# Reading the interface of a minibinder against a LysM domain-containing protein

The target is a LysM domain-containing protein from Microbacteriaceae, possibly just one domain of it, and the binder has 94 residues. All structures and outcomes here are computed predictions, and none comes from an experiment.

Target sequence: MHVRRDAENSATPTPTTPAASAAPTPKPTVAPPILDVHSVVATGRLVGSDSISGDVDVRVTGKGTFELRLIDFRSENAGEVELRVSPHVVPPGSECTTSIMTMSYGNLPAGMLQSFPLPKDFTHGDPSFLDTVIISHFDPVASQNGCYVPILSSAILTWTLPDMRPGLIVADTGKTGGATGDVTLMGTDPLAYTVARNDLAVEVAARFGITVTDLFYLNPIRTTHIRYPLLQTGEVLNLSKAHR

Starting design: MSELEKGNVKIEVYLINNVFWVRVSVDDPKQNIDRILKHVDDFVKDFIENQDLSEEQKEQLYDFLEYILKIMREIFEEASDEKNLVLSFKMKLK

Predicted starting complex, target first:
Amino acid sequence: MHVRRDAENSATPTPTTPAASAAPTPKPTVAPPILDVHSVVATGRLVGSDSISGDVDVRVTGKGTFELRLIDFRSENAGEVELRVSPHVVPPGSECTTSIMTMSYGNLPAGMLQSFPLPKDFTHGDPSFLDTVIISHFDPVASQNGCYVPILSSAILTWTLPDMRPGLIVADTGKTGGATGDVTLMGTDPLAYTVARNDLAVEVAARFGITVTDLFYLNPIRTTHIRYPLLQTGEVLNLSKAHR
Amino acid sequence: MSELEKGNVKIEVYLINNVFWVRVSVDDPKQNIDRILKHVDDFVKDFIENQDLSEEQKEQLYDFLEYILKIMREIFEEASDEKNLVLSFKMKLK
């Protein structure tokens, strides 16, 4: 006596099981947090040269973007100084940083309060990857001595921003055409992806169940300035929200 | 080093020891964003084309220029009326 299940095979041509194995771009099921306008989401204090003092913070604007504020800034350096932001920790007393790319605001007067936008195209809607605010000399030739950015003082930021992409969940579904690179793990969790030749950003994102926008959210600073959304062979992409 | 000063904008460009550097000084940028960005784009592209660089290096610089123009636009759109801004961007060529 064989199985009864086979008696209904001709009436139901719709298999449901194989569709669950695909890793389509996941739909966000969790709304991003709503931030209170003008709330402060990071703070820091400039430490370094005795000639420079001030506090910094980051706050939410009325447009739902972020701004960096420089508070009670004093400078005895009468020449030009610039404010820079860095994705790296730059400890007090550092004389230089080797960040590949920096953005700065120059001609920085002393004052009680100054505000500097943190652009969405720079932050991907979440500035919390920025670790340090730097005050530096304007010095276009410093690179000749191996010093990419000469530093007067720095403020390491303490962030209180919530998870801005709670629906972003990385899960490796395995190599596909256009996403054949190697995955570095932390425990069982994907940590990083090494781009293989002929990889495509859309295929890599799909492999991990995320969007292209999510992939570049995880990688706000790339080591190259290849035109979005192109990938460079051998480039290492971050897959961890915690290591952004 | 090359410099352009035109109206309310001053542009400085350096390429020294494979470090590319662009500085833009602008008065009241919100009123003339498209014009300012076109001046930057045109001047920086002209600078790049006059350098003895490989095509790969030029491509890196054109991609960087596109990136910084997007950043500058966003900053200029958020600027207060009559605000004076100085922005600079650096990258190291390979």

In the starting model, binder strand 4 pairs with the target, with V86 and S88 making backbone hydrogen bonds to target G106 and S104. Binder strands 2 and 3 place Y14, I16, V19 and W21 against the target stretch from F138 to Y148, while binder R23 forms salt bridges with target E80 and E82. Binder helix 2 runs from target H225 and R227 across F122 and P119 to P117.

Each design is made from, and compared with, the best so far, called the parent. Substitutions always refer to the binder.

## Design 1

What do I71F in helix 2 and V86I in strand 4 do?

Prediction: The modelled interface deteriorates. Binder F71 keeps the isoleucine's contacts with target P119 and F122 but loses D121. Binder I86 still touches target G106, without the backbone hydrogen bond or the N107 contact. The larger side chains may disturb the strand pairing. The starting design remains the parent.

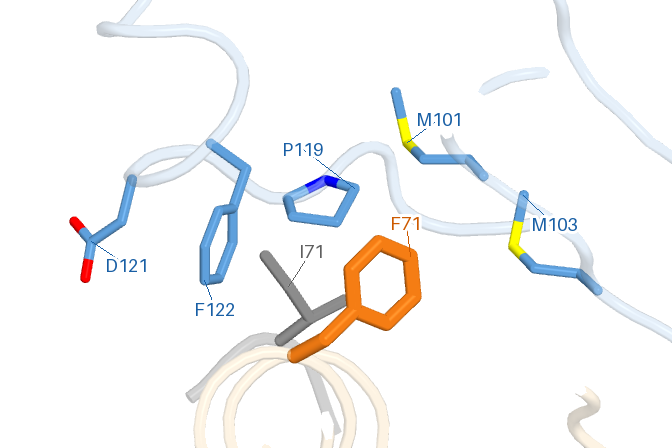
I71F near target P119, D121 and F122, with the old side chain gray, the new one orange and target residues blue. Throughout, dashed lines are the polar contacts of just the one model drawn; the discussion ignores those that don't recur across predictions.

## Design 2

How does the binder fare with E12H in strand 2 and S88L in strand 4?

Prediction: The modelled interface deteriorates sharply, and the binder cannot be placed reliably. Binder E12 only grazes target F138 in the parent, whereas S88 hydrogen-bonds to target E82 and S104. Leucine has no polar group to offer them, a plausible cause of the decline.

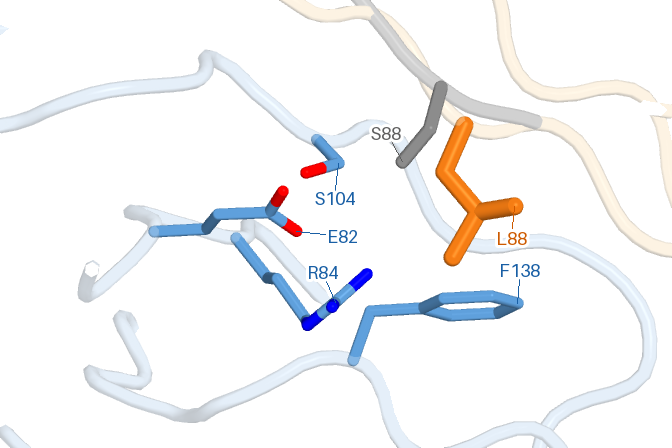
S88L beside target E82, R84, S104 and F138.

## Design 3

What follows from K70M and I71P, neighbors in helix 2?

Prediction: A large deterioration leaves the modelled interface with no trustworthy arrangement. The parent's K70 hardly reaches target D121, but its I71 rests on target P119, D121 and F122. Proline could remove that packing and bend the helix here.

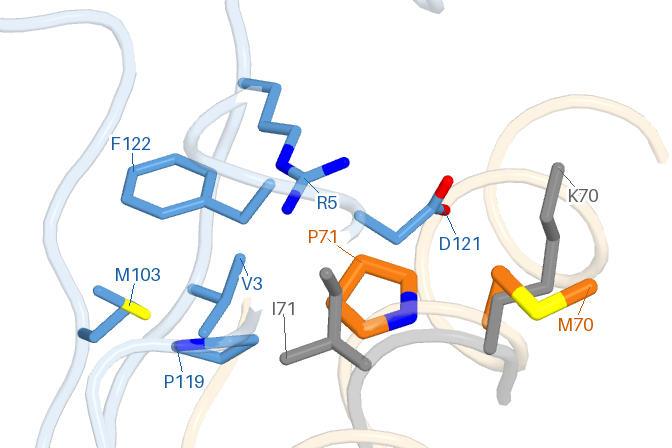
I71P and K70M near target M103, P119, D121 and F122.

## Design 4

What happens with E12D in strand 2 and F89I in strand 4?

Prediction: The pair makes the modelled interface deteriorate. Binder D12 loses an already faint contact with target F138. Binder F89 lies against target M103, but I89 only brushes T102, suggesting that the ring's reach matters. A new salt bridge from binder K70 to target D121 does not compensate.

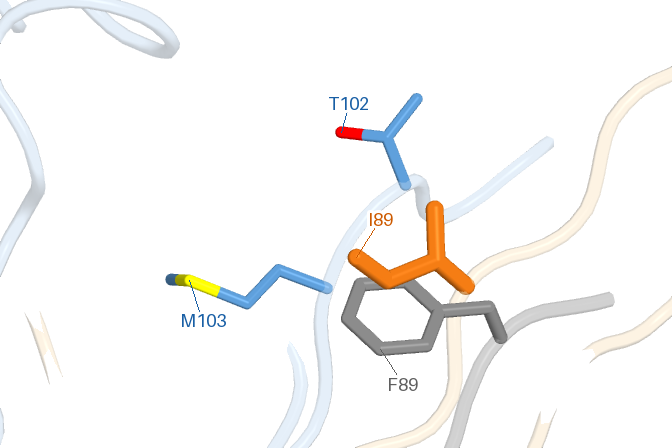
F89I beside target T102 and M103.

## Design 5

How do Y14W in strand 2 and R23F in strand 3 affect the complex?

Prediction: The modelled interface deteriorates greatly, and the binder's position becomes uncertain. In the parent, Y14 sits on target P140 and R23 pairs with target E80 and E82. Phenylalanine cannot balance those acids, and tryptophan may be too bulky; either could be responsible.

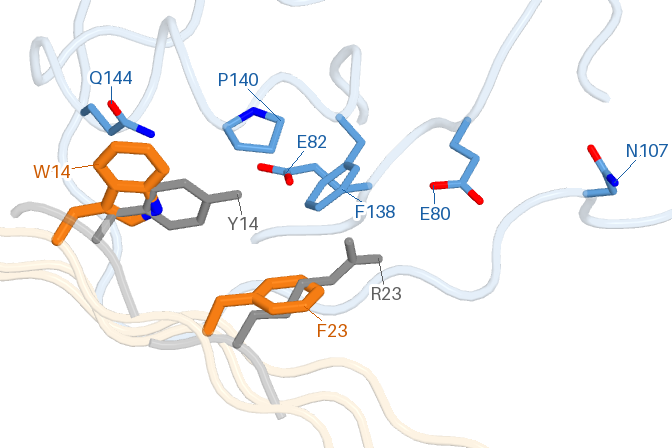
R23F and Y14W near target E80, E82, F138 and P140.

## Design 6

What comes of I71R in helix 2 with L87F in strand 4?

Prediction: Deterioration of the modelled interface is severe, with no dependable docking. Arginine brings a long, charged side chain to where isoleucine meets target P119 and F122. Phenylalanine may also crowd target Y105, on which the parent's L87 rests.

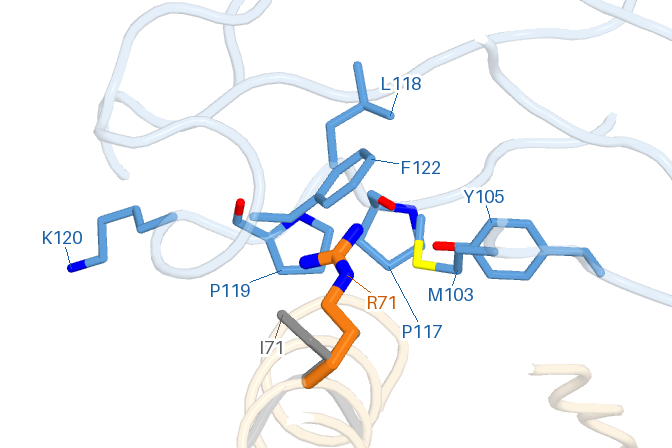
I71R, laid onto the parent's pose, near target M103, Y105, P119 and F122.

## Design 7

What is the effect of I71Y and E77R, both in helix 2?

Prediction: The modelled interface deteriorates markedly. The binder shifts, with Y71 reaching target M103 and hydrogen-bonding to Y105, while binder E74 loses its hydrogen bonds to the backbone of target K120 and D121. Neither residue at binder position 77 makes steady contact, so the larger ring is the likelier cause.

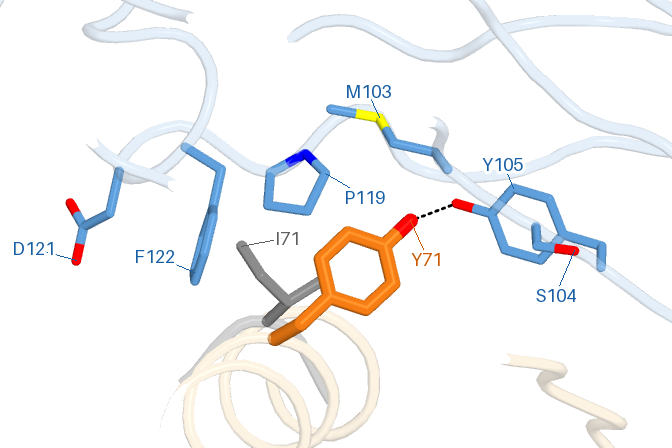
I71Y among target M103, Y105, P119 and F122.

## Design 8

Where do E12D in strand 2 and F64Y in helix 2 lead?

Prediction: They lead to a deterioration of the modelled interface. Binder D12 again has no steady partner. Binder F64 rests on target H225, whereas Y64 only skims H225 and T102, so the added hydroxyl may fit poorly. Binder S88 also loses its side-chain hydrogen bond to target S104.

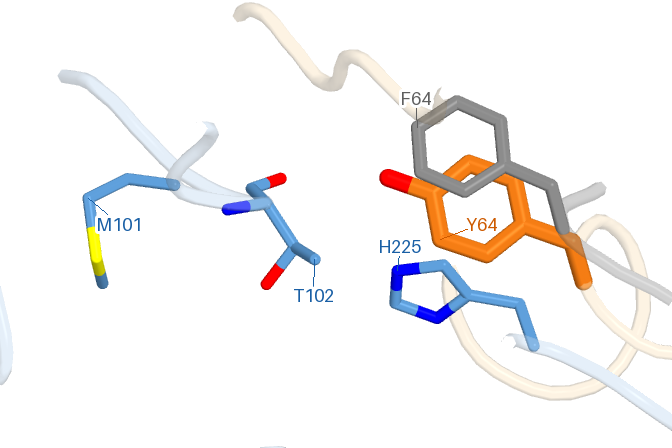
F64Y near target M101, T102 and H225.

## Design 9

How does the complex respond to W21T in strand 3 and I71D in helix 2?

Prediction: The modelled interface deteriorates heavily, and no convincing placement emerges. Threonine removes the broad ring that binder W21 lays on target F138. Aspartate puts a negative charge beside target D121 and the nonpolar P119 and F122. Both changes look costly.

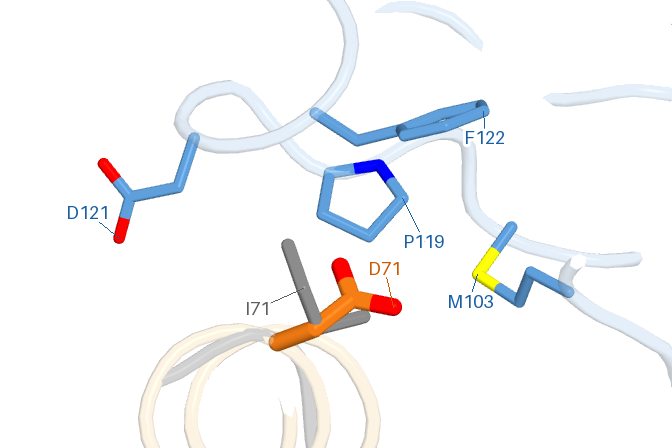
D71 from I71D, laid onto the parent's pose, near target P119, D121 and F122.

## Design 10

What results from Y67K in helix 2 and F89D in strand 4?

Prediction: Here the modelled interface deteriorates drastically, leaving the binding mode unresolved. The parent's Y67 only lightly touches target F122 and H225. Its F89 packs against target M103, a nonpolar partner that probably suits aspartate badly.

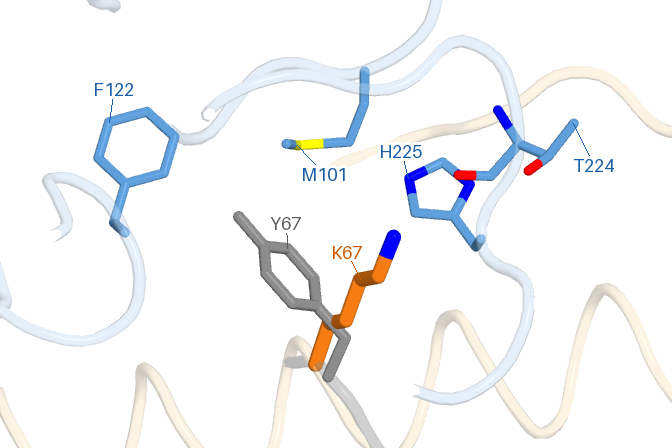
Y67K, laid onto the parent's pose, near target M101, F122 and H225.

## Design 11

What do E12N in strand 2 and Y67P in helix 2 bring?

Prediction: The modelled interface is essentially unchanged. Binder N12 makes no lasting contact, while P67 meets target I226. Binder K90 gains a backbone hydrogen bond with target T102, perhaps offsetting losses at binder I71, I75 and S88. The contacts do not explain why the helix tolerates proline here. The starting design stays the parent.

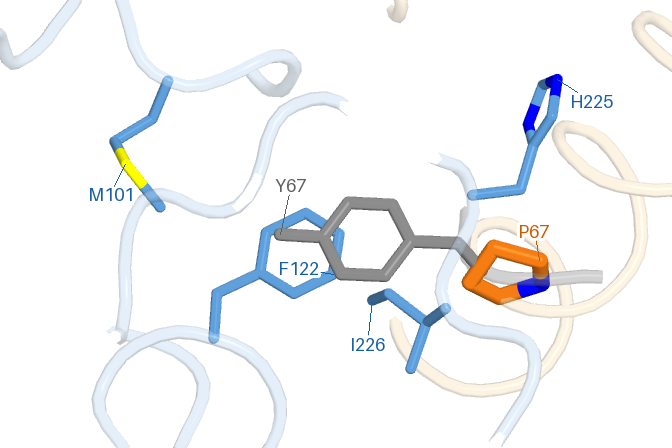
Y67P near target F122, H225 and I226.

## Design 12

How do E66L and I71T in helix 2 play out?

Prediction: The modelled interface deteriorates substantially. Leucine gives up the salt bridge from binder E66 to target R227. The smaller, more polar T71 touches target M103 and P119 but no longer D121 or F122. Both losses may contribute.

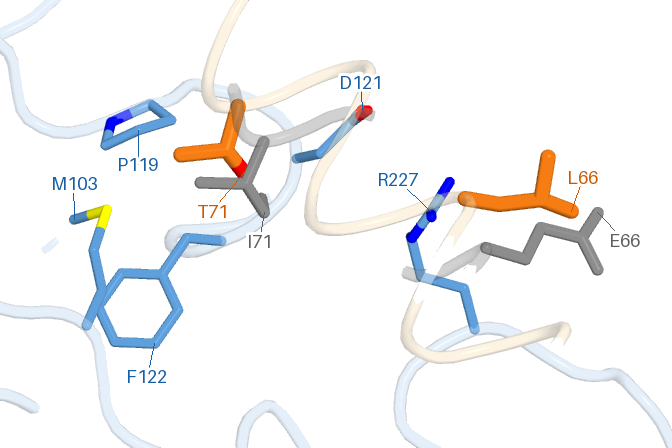
I71T and E66L with target M103, P119, F122 and R227.

## Design 13

What happens when I75M in helix 2 accompanies F89Q in strand 4?

Prediction: A steep deterioration of the modelled interface follows. Binder M75 keeps target P119 but trades Y105 and P117 for M103. Binder Q89 leaves target M103 and scarcely reaches M101. The backbone hydrogen bond between binder S88 and target S104 disappears, suggesting looser strand pairing.

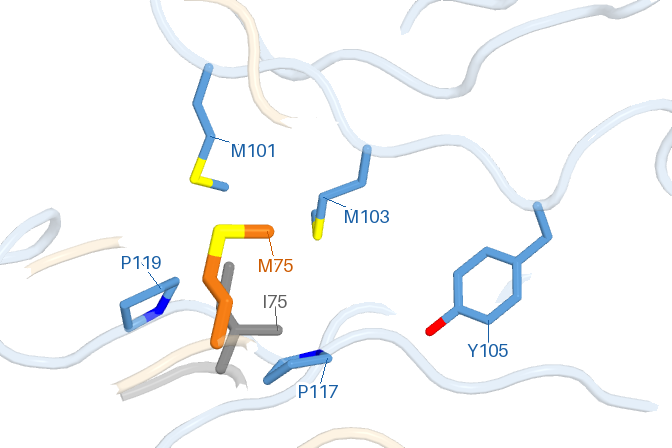
I75M among target M103, Y105, P117 and P119.

## Design 14

What is the outcome of E74R and I75V in helix 2?

Prediction: The modelled interface deteriorates badly, and the binder finds no reliable seat. Arginine might seem a better neighbor for target D121, but binder E74 hydrogen-bonds to the backbone of target K120 and D121, and reversing the charge probably sacrifices that. Valine also has less reach than isoleucine toward target Y105, P117 and P119.

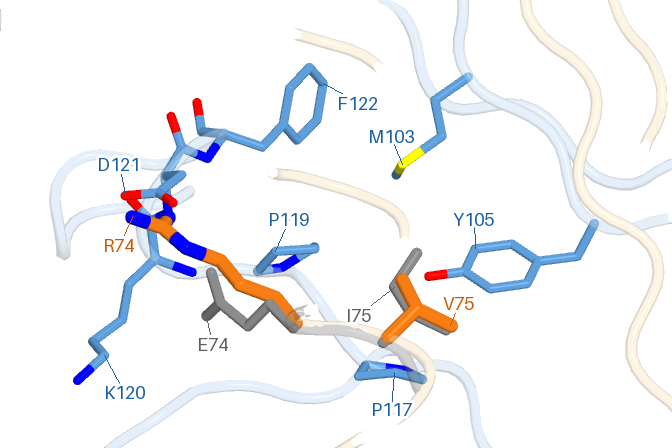
E74R and I75V, laid onto the parent's pose, near target Y105, P119, K120 and D121.

## Design 15

How do Y14F in strand 2 and K90I in strand 4 change matters?

Prediction: The modelled interface improves. Binder F14 keeps target P140 and adds F138. Binder K90 sits close to the like-charged target R84, whereas I90 packs against R84 and I100, at the cost of a hydrogen bond to the target Y148 backbone. Binder I16 gains a backbone hydrogen bond to target S143. Less repulsion and better nonpolar packing may both help. This design becomes the parent.

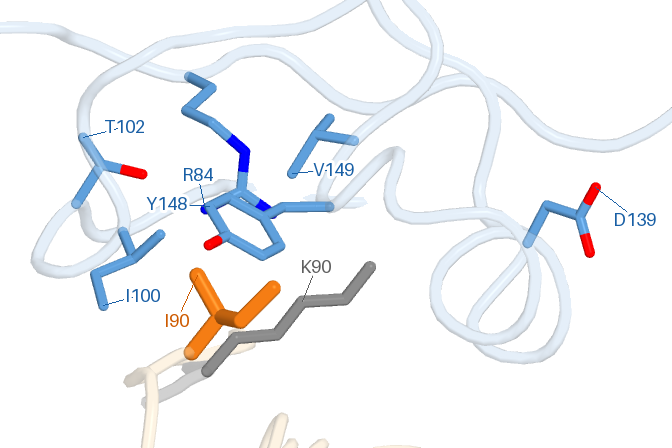
K90I near target R84, I100 and Y148.

## Design 16

What do E78L in helix 2 and E82K in the following loop do?

Prediction: Together they improve the modelled interface. In the parent, E78 just grazes target K63 and T65, whereas L78 settles against target T65, P117 and P119, a largely nonpolar surface. Binder position 82, previously without a steady partner, now hydrogen-bonds through lysine to the target S115 backbone. Either could account for the gain, and both carry forward into the new parent.

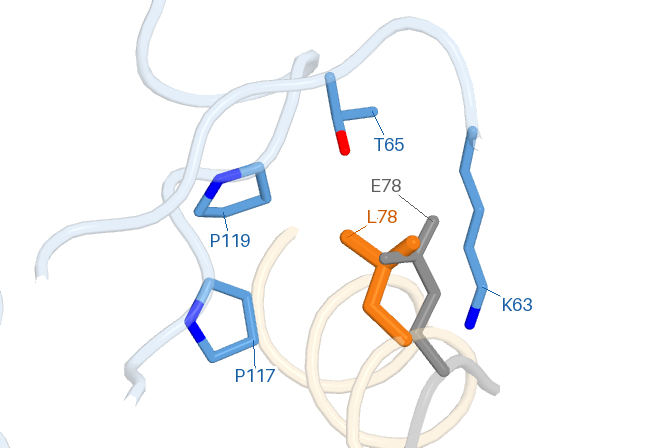
E78L beside target K63, T65, P117 and P119.

## Design 17

What follows from I75M in helix 2 and S88H in strand 4?

Prediction: The modelled interface deteriorates. Binder M75 adds target P117 to the isoleucine's contacts. Binder H88 keeps a hydrogen bond to target E82 and touches F138, but loses the side-chain bond to S104. Binder I16 and N17 also lose their hydrogen bonds to target S143, so the added bulk may push that edge away. The parent is kept.

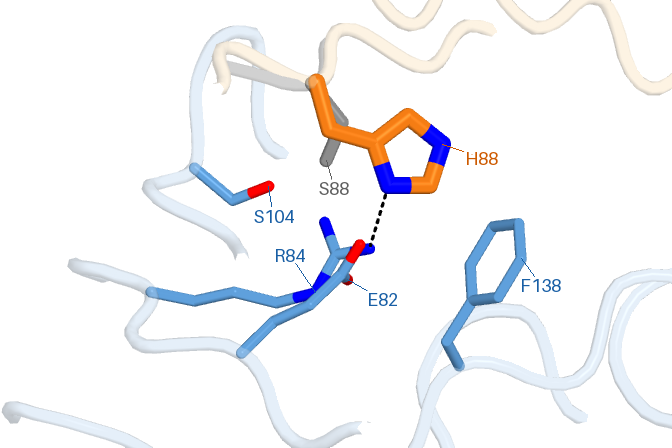
S88H among target E82, R84, S104 and F138.

## What this target wants

The best design overall is design 16, which carries Y14F, E78L, E82K and K90I. Its predicted interface is confident and improves on the start.

Final design: MSELEKGNVKIEVFLINNVFWVRVSVDDPKQNIDRILKHVDDFVKDFIENQDLSEEQKEQLYDFLEYILKIMREIFELASDKKNLVLSFIMKLK

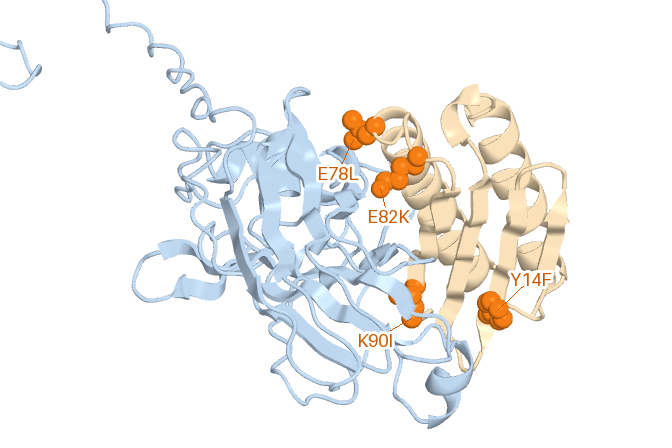
The final complex, with the target pale blue, the binder pale orange and side chains that differ from the start as orange spheres.

Substitutions came in pairs, so preferences at single positions are inferences.

Along binder strand 4, the predictions favor intact backbone pairing from V86 and S88 to target G106 and S104. They favor small, polar serine at 88 facing target E82 and S104, leucine at 87 on target Y105, and phenylalanine at 89 on target M103. Position 90 appears to prefer a nonpolar residue, and in the final model I90 rests on target Y148.

On binder strands 2 and 3, they favor aromatic F14 and W21 over target F138 and P140, with positively charged R23 facing target E80 and E82.

In binder helix 2, they favor aliphatic I71, I75 and L78 across the target surface formed by M103, Y105, P117, P119 and F122. Binder E74 supplies hydrogen bonds to the target K120 and D121 backbone, and K82 in the following loop adds one to target S115.

The predictions argue against replacing binder I71 or F89, since every design that does so falls behind its parent. They also discourage bulk at binder position 88, removing the charge at 23 and reversing it at 74.